Tuning a two-helix minibinder against ImmR

The target was ImmR, a helix-turn-helix transcriptional regulator from Oscillospiraceae, possibly just one domain of it. The site lay toward its C-terminus, on helical stretches and the loop between them.

Target sequence: MRIQEIRKSKGIKQKELAAKLGIAANTLSQYETGNREPDLETIKRIALVLEVTVDELLDAKTKAPTLTKKDERDIEKKLADILADLESGQDGLMFSGESIDPTTRELLADSLRNSMEMGKKLAKQKYTPKKYRKED

Starting binder: SKEKREEFLRELAEVNRKYNQVIQNASERAIEELERLGKAGGPSEEEIEKRYKEFYNEVDEALENMVKIIKRLFKRFSS

The predicted pose of the binder on its target:
């Protein structure tokens, strides 16, 4: 949730936002740090005061869900297995009789890693009831 | 040659785009099914987990197909 990021980008001080919301500055600080989660009505009020949509405030595009260390290890293990399989062919990865350059190999690895990360992030995405998505 | 390397990278990007489209479509179908089940009381935690497990299986299958295509791509450019 991007409360602090959006507040700072609009040049609004924490005490100003808390006053506009009618809450204590400490309560707003807890929302911004993630130590306390606001309910839906408070989220709507924050979005109104910051002049953004609830979707922009929740940032559906970035960071949620986060991959765990186990997810990252599973991805790296699978990536290593795939690269080893590709390299175990006749003379490994070759272009016109020459070994694949390190830059192209890194781009291939990054492409595969990103695709596997996207798959895991989509799988971890929480079901969102229609009532949160009908505000347009 | 540089031209072959650039063509390979373009083909790789296209394979990646197709894979990403497949998993995005599968994700949308899973979410739509969960929403349909959510009308009266929402799907159970167990049913949500089952849908996500099915999605993981589709992702793994799509990944295997992408690797097969990449192997063919390298075969075309190896000589």
């Amino acid at each position: 949730m991007r409360i602090q990021e959006i507040r700072k980008s609009k040049g609004i001080k924490q005490k100003e936002l808390a006053a506009k919301l009618g809450i204590a500055a400490n309560t707003l600080s807890q929302y911004e740090t993630g130590n306390r989660e606001p309910d839906l009505e408070t989220i709507k009020r924050i979005a109104l005061v910051l002049e953004v949509t609830v979707d922009e405030l929740l940032d559906a595009k970035t960071k949620a869900p986060t991959l765990t260390k186990k997810d990252e290890r599973d991805i790296e293990k699978k990536l290593a297995d795939i690269l080893a399989d590709l390299e175990s062919g006749q003379d490994g990865l070759m272009f016109s009789g020459e070994s694949i350059d390190p830059t192209t190999r890194e781009l291939l690895a990054d492409s595969l890693r990103n695709s596997m990360e996207m798959g895991k992030k989509l799988a971890k995405q929480k079901y969102t009831p229609k009532k949160y998505r009908k505000e347009d | 040659s540089k031209e072959k390397r650039e063509e390979f990278l373009r083909e790789l990007a296209e394979v990646n785009r197709k894979y990403n489209q497949v998993i995005q479509n599968a994700s949308e179908r899973a979410i739509e099914e969960l929403e349909r089940l959510g009308k009266a009381g929402g799907p159970s935690e167990e049913e949500i987990e089952k849908r996500y497990k099915e999605f993981y299986n589709e992702v793994d299958e799509a990944l295997e197909n992408m690797v097969k295509i990449i192997k063919r791509l390298f075969k075309r450019f190896s000589s």

All structures were computed, and the effect of each mutation was judged from the modelled interface, with nothing measured. Each candidate was made from the best design so far and compared with it. Mutations were always in the binder.

1. The first candidate carried Leu34Trp and Phe74Ile. Leu34 had only grazed target Tyr127, while Phe74 sat among the target's Leu93, Phe95, Ile100 and Leu108. Predicted binding was reduced, and the complex could not be placed reliably. A smaller, branched isoleucine may have underfilled that hydrophobic pocket, though the bulky tryptophan could also have contributed.

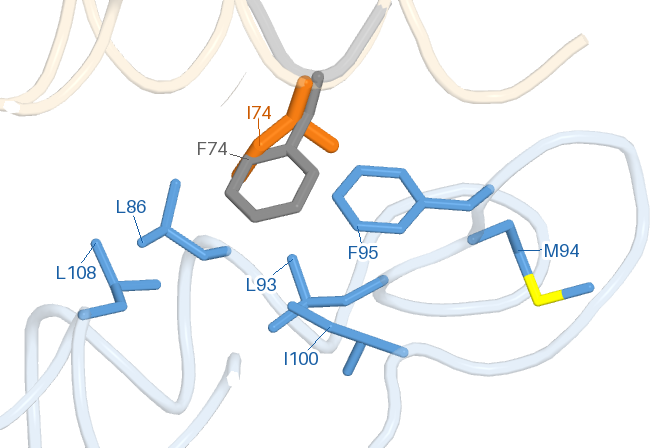
Phe74Ile laid onto the earlier pose, with the old side chain gray, the new one orange, and target residues including Leu93, Phe95, Ile100 and Leu108 blue. Throughout, dashed lines are the polar contacts of just the one model drawn; the text follows the consensus of the predictions, so the two can differ.

2. Lys71Arg and Phe77Leu changed the second helix. Lys71 had formed a salt bridge with target Asp85 and touched Leu86; Phe77 had rested on target Phe95, its backbone hydrogen-bonded to Ser96. Predicted affinity was much higher, and both mutations were kept. The new residues held the same partners, while binder Lys4 reached target Phe95, Phe8 reached Leu108, and Tyr19 bonded to the Ser115 backbone. Perhaps the smaller leucine let the helices settle closer, or arginine held the aspartate better.

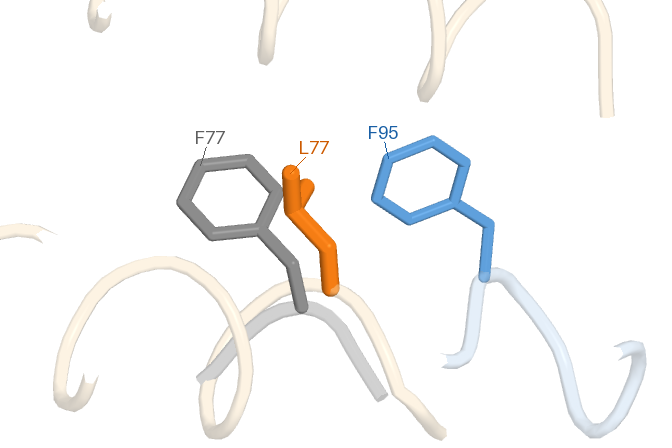
Phe77Leu beside target Phe95.

3. Leu12Phe came with Glu35Ala. Leu12 had lain against target Leu108 and Ser111, and Glu35 against Tyr127. Predicted binding was much weaker. Phe12 touched the same residues, but binder Phe8 lost target Leu108, Leu9 lost Leu107, and Ala35 made no lasting contact. The larger ring may have propped the first helix away from the target.

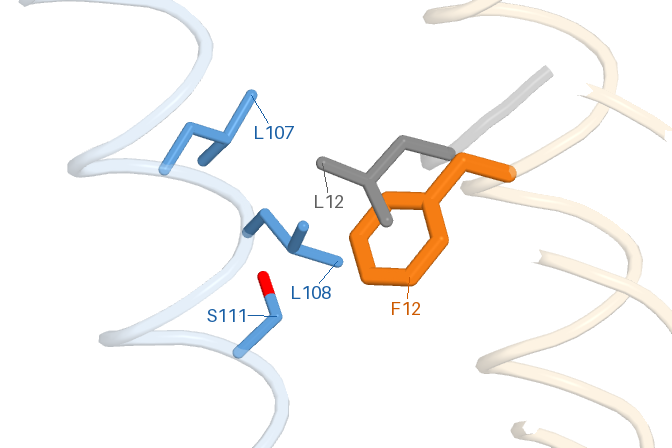
Leu12Phe with target Leu107, Leu108 and Ser111.

4. Leu12Arg replaced the same leucine over target Leu108 and Ser111, while Glu49Ala changed a residue with no regular partner. Predicted affinity fell sharply, and no trustworthy pose emerged. Arginine was the likelier cause, since burying a charge against leucine is costly.

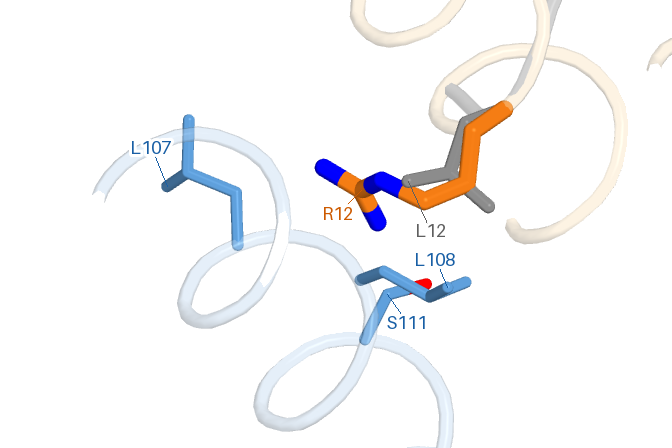
Leu12Arg laid onto the earlier pose, near target Leu107, Leu108 and Ser111.

5. This candidate combined Glu49Asp, away from the interface, with Leu77Ile, where leucine had met target Phe95 and bonded through its backbone to Ser96. Predicted binding was reduced. Ile77 still touched Phe95, but the backbone bond disappeared, along with the contacts that binder Lys4, Phe8 and Tyr19 had gained in candidate 2. Branching so near the backbone may have made isoleucine a poorer fit against the loop.

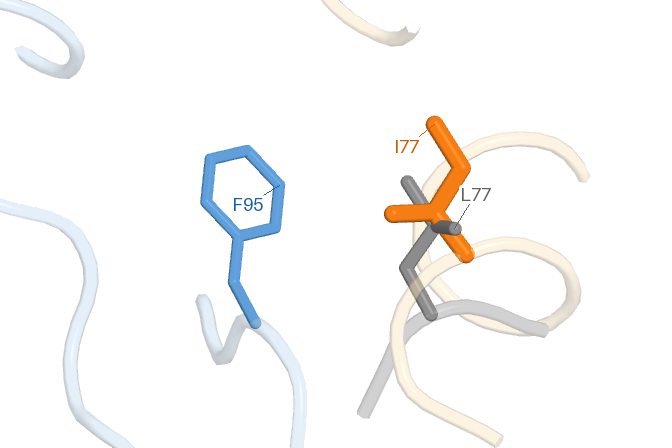
Leu77Ile next to target Phe95.

6. Phe8Val, Asp60Asn and Leu77Phe went in together. Phe8 had spanned target Phe95, Thr104 and Leu108, Asp60 had brushed Lys78, and Leu77 had leaned on Phe95. The result was far weaker predicted binding. Asn60 hydrogen-bonded to target Lys78, but Val8 reached only Phe95, Phe77 no longer packed against it, and binder Leu12 lost both its partners. Thinner hydrophobic packing probably outweighed the new bond.

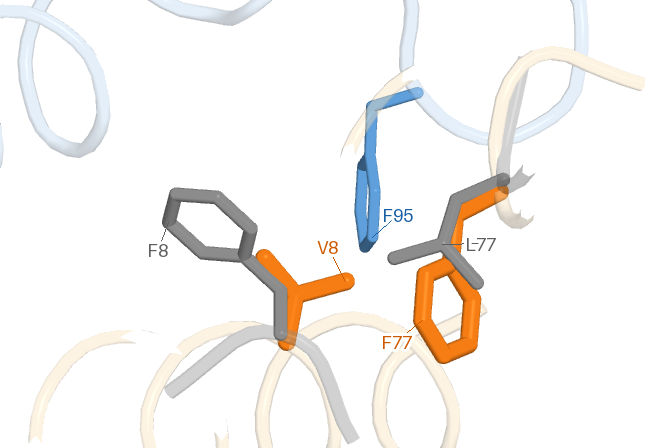
Leu77Phe and Phe8Val around target Phe95, with the old binder laid onto the new pose.

7. Next were Gln24Glu and Ser78Asn. Gln24 had skimmed target Met118 and Leu122; Ser78 had touched target Met94 and hydrogen-bonded to Asp91 and the backbone of Ser96 and Gly97. Predicted binding was improved, and both mutations were carried forward. Glu24 settled against Met118, Asn78 bonded to the backbone of Asp91, Ser96 and Gly97, and binder Lys75 reached Asp91. An amide suits exposed loop backbone, but either mutation could have supplied the gain.

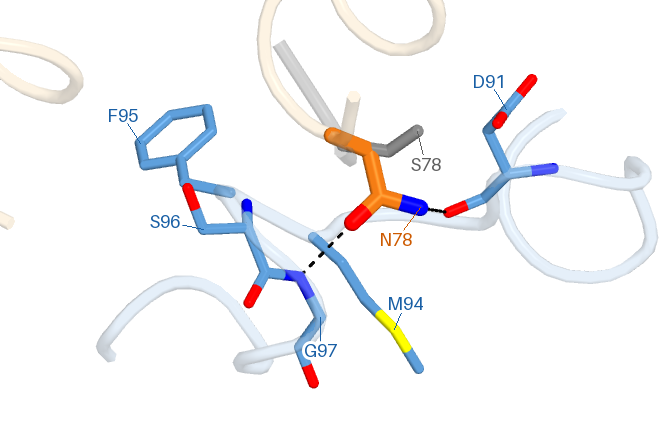
Ser78Asn with target Asp91, Met94, Phe95, Ser96 and Gly97.

8. Tyr19Trp, Leu63Tyr and Arg71Phe each introduced a bulky aromatic. Tyr19 had bonded to the backbone of target Ser115, Leu63 had nestled among Lys78, Ile82 and Met116, and Arg71 had paired with Asp85. Predicted affinity was far lower, with no dependable pose. Crowding and the removal of the salt bridge were both plausible causes.

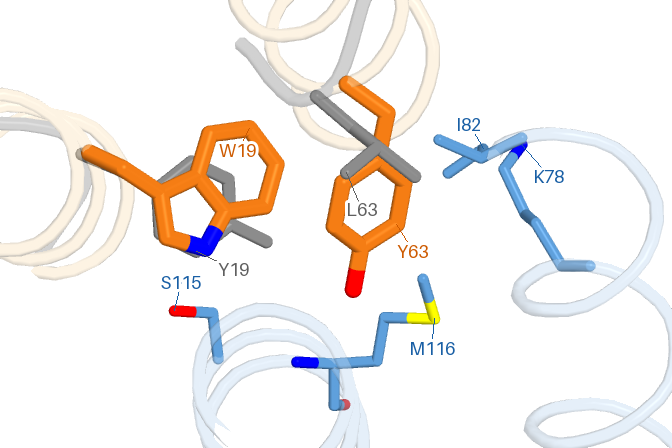
Leu63Tyr and Tyr19Trp with target Lys78, Ile82, Ser115 and Met116.

9. Phe8Val was paired with Ile31Asp. Phe8 had covered target Phe95, Thr104 and Leu108, and Ile31 had touched Lys126. Predicted binding was greatly reduced. Asp31 made a salt bridge with Lys126, yet Val8 again kept only Phe95, and binder Phe74 lost Leu108. The resemblance to candidate 6 suggested that valine was too short to bridge this patch.

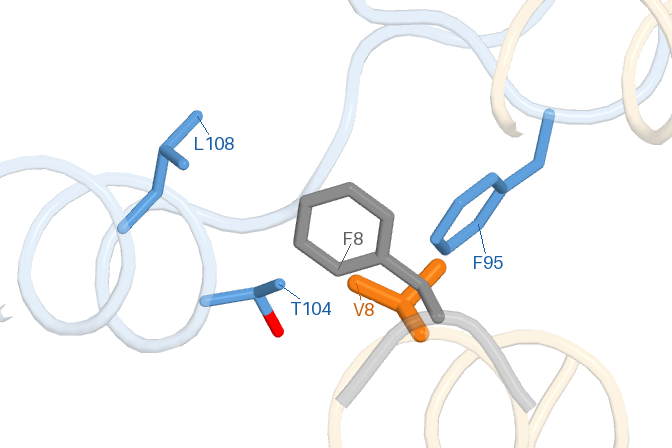
Phe8Val with target Phe95, Thr104 and Leu108.

10. Val67Tyr, Phe74Tyr and Leu77Ala ran along the second helix. Val67 had contacted target Ile82 and Leu86, Phe74 had filled the pocket by Leu93 and Ile100, and Leu77 had met Phe95. Predicted binding was much weaker, and the binder's position became uncertain. Crowding at 67, a buried hydroxyl at 74 or a gap at 77 could each have been responsible.

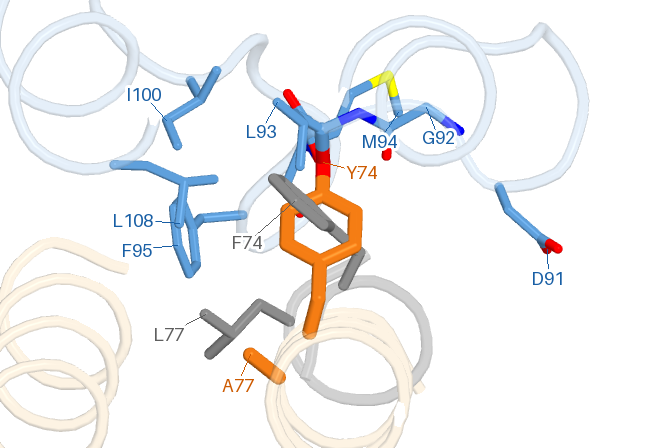
Phe74Tyr and Leu77Ala with target residues including Leu93, Phe95, Ile100 and Leu108.

11. Asn16Lys replaced a hydrogen-bonding partner of target Ser111, and Gly38Phe changed a loop residue without a consistent contact. Predicted binding was essentially unchanged, so neither was kept. Lys16 merely rested on Ser111, while Phe38 met target Thr128, Pro129 and Tyr132. The added packing may have offset the lost bond, or both may have mattered little.

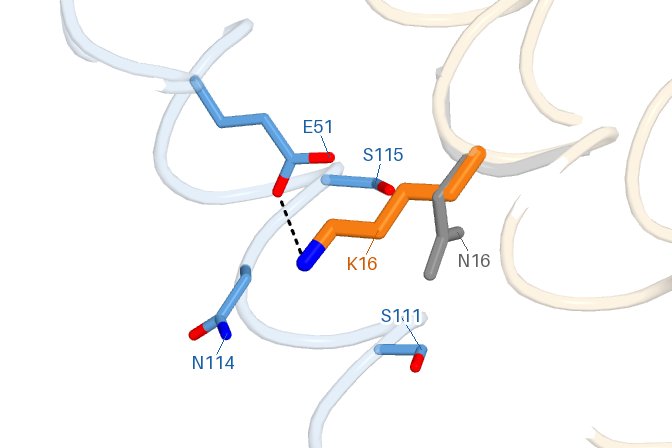
Asn16Lys near target Ser111, Asn114 and Ser115, with the old binder laid onto the new pose.

12. Ser1Lys and Arg5Glu altered the charges at the N-terminus. Ser1 had been free of the target, and Arg5 had lain on target Thr104. Predicted affinity was lower. Lys1 paired with target Glu98, and Glu5 bonded to Thr104 and the Asp101 backbone, but its negative charge sat close to that of Asp101. Repulsion was one likely cost; binder Leu77 also lost its backbone bond to target Ser96.

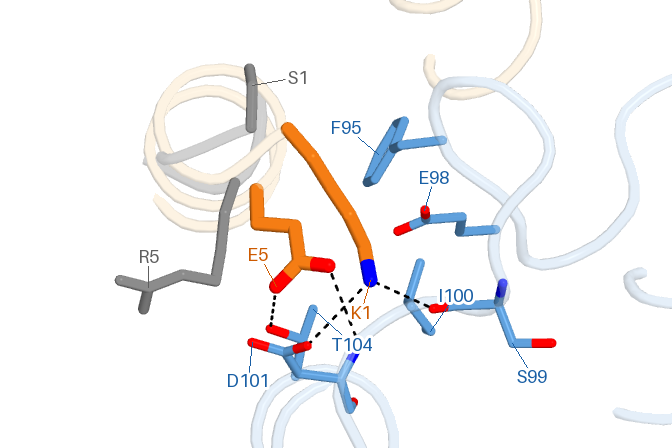
Arg5Glu and Ser1Lys near target Glu98, Asp101 and Thr104, with the old binder laid onto the new pose.

13. Leu12Lys accompanied Ile70Leu. Both original residues had touched target Leu108, with Leu12 also on Ser111 and Ile70 on Leu86. Predicted binding dropped steeply. Lys12 retained only Leu108, and Leu70 made just glancing contact with Leu108 and Leu112. A charge beside the hydrophobic patch and looser packing from the second helix may both have hurt.

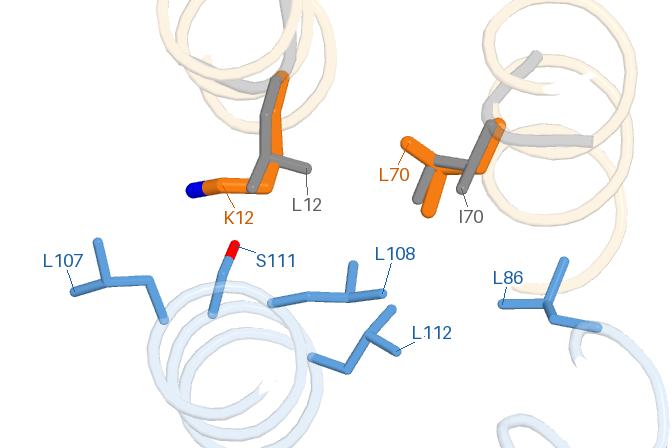
Leu12Lys and Ile70Leu with target Leu86, Leu107, Leu108, Ser111 and Leu112.

14. This candidate carried Asn16Gln, Ser27His and the reversion Asn78Ser. Asn16 had bonded to target Ser111, Ser27 had hardly reached Leu122 and Lys126, and Asn78 had bonded to the loop backbone. Predicted binding was stronger, and all three were kept. Gln16 bonded to both the side chain and backbone of Ser111. His27 lay against Leu122 and Gln125 and bonded to the Leu122 backbone, while Ser78 resumed its earlier contacts. The longer polar side chains at 16 and 27 probably closed gaps, although neither was tested alone.

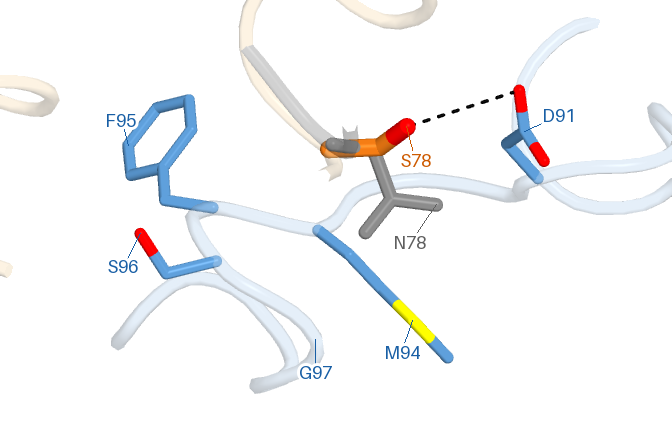
Asn78Ser with target Asp91, Met94, Phe95, Ser96 and Gly97.

15. Leu12Phe was tried with Glu35Met, replacing the leucine on target Leu108 and Ser111 and the glutamate on Tyr127. Predicted affinity was much lower. Phe12 and Met35 kept those partners, but binder Phe8 again lost Leu108, and Gln16 lost its bond to the Ser111 side chain. Since the Tyr127 contact survived this time, excess bulk at 12 became the stronger suspect.

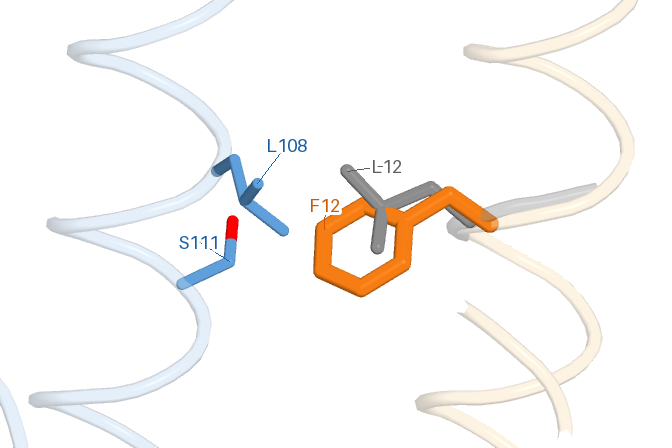
Leu12Phe with target Leu108 and Ser111, the old binder laid onto the new pose.

16. Pro43Phe, Tyr56Asp and Ser78Asn came together. Pro43 had touched target Tyr127, Tyr56 had grazed Ala123, and Ser78 had held the loop around Asp91. Predicted binding stayed about level, and none was retained. Phe43 left the target, Asp56 still only grazed Ala123, and Asn78 bonded to the loop backbone. The contacts at 43 and 56 appeared to contribute little.

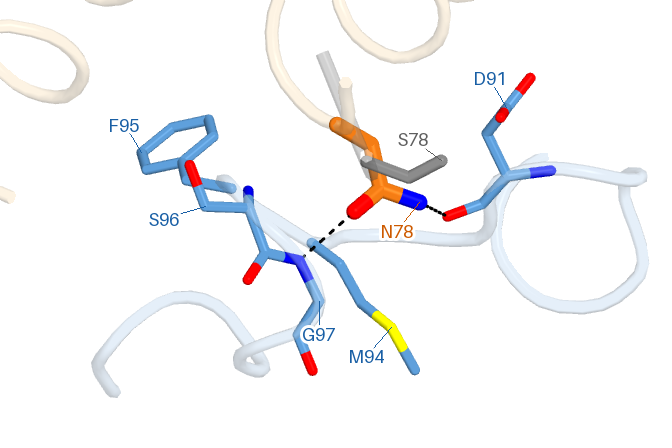
Ser78Asn against the target loop at Asp91, Met94, Ser96 and Gly97.

17. Asn20Glu changed a residue resting on target Met118, and Ser78Asn again replaced the serine bonded to Asp91, Ser96 and Gly97. There was no appreciable change in predicted affinity, so the best design so far stood. Glu20 stayed on Met118, and Asn78 bonded to the backbone of Asp91 and Gly97. Serine and asparagine looked interchangeable here, hinting that Gln24Glu had mattered more in candidate 7.

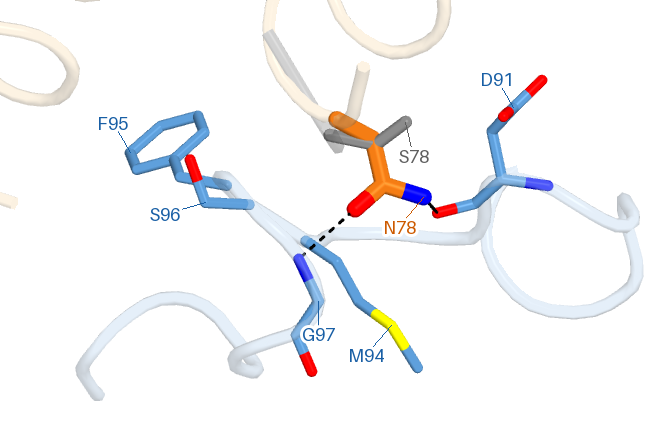
Ser78Asn beside target Asp91, Met94, Ser96 and Gly97.

18. His27Arg, Phe55Lys and Ser78Asp each added a charge. His27 had engaged target Leu122 and Gln125, Phe55 had covered Leu122 and Ala123, and Ser78 had bonded to Asp91. Predicted binding was far weaker. Arg27 touched Leu122 without the hydrogen bond, Lys55 scarcely reached it, and Asp78 put a negative charge beside Asp91. Lost packing and repulsion probably compounded each other.

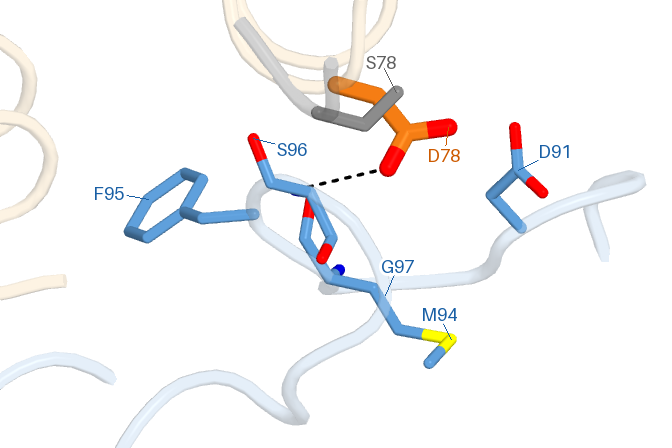
Ser78Asp with target Asp91, Met94, Phe95, Ser96 and Gly97.

The best design overall was candidate 14, which differed from the start by Asn16Gln, Gln24Glu, Ser27His, Lys71Arg and Phe77Leu. Its interface was modelled with confidence, and its predicted binding was much stronger than the starting binder's.

Final binder: SKEKREEFLRELAEVQRKYNQVIENAHERAIEELERLGKAGGPSEEEIEKRYKEFYNEVDEALENMVKIIRRLFKRLSS

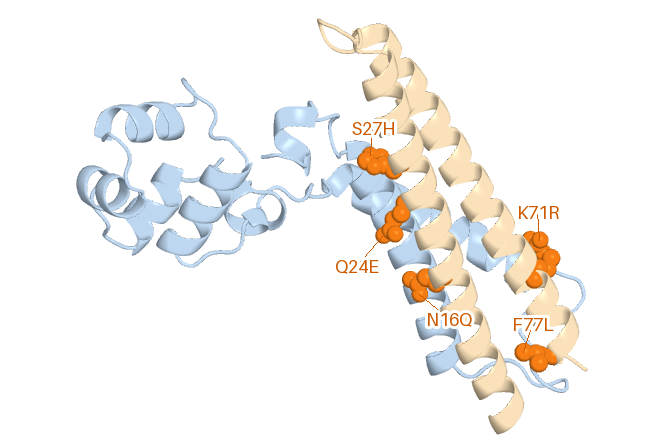
The final complex, with the target pale blue, the binder pale orange and the side chains that differ from the start as orange spheres.

Because mutations always came in groups, the preferences at single positions remained inferences. Above all, the predictions favored closely fitted hydrophobic side chains over target Phe95, Leu108 and their neighbors: phenylalanine at binder positions 8 and 74, leucine at 12 and 77, and isoleucine at 70. Binder Leu63 and Val67 continued that surface over target Ile82, while Phe55 covered Leu122 and Ala123.

Around this core, they favored polar residues able to reach a partner: binder Arg71 for target Asp85, Gln16 for Ser111, Tyr19 and His27 for the backbone of Ser115 and Leu122, and serine or asparagine at 78 for the loop. Glu24 lay against target Met118, and binder positions 20, 43 and 56 seemed tolerant.

The changes to avoid, going by the predictions, were shrinking binder Phe8, adding bulk or charge at 12, crowding the core with large aromatics, and placing acids at 5 or 78 beside target Asp101 or Asp91. Extra salt bridges at the edges did not make up for a disturbed core.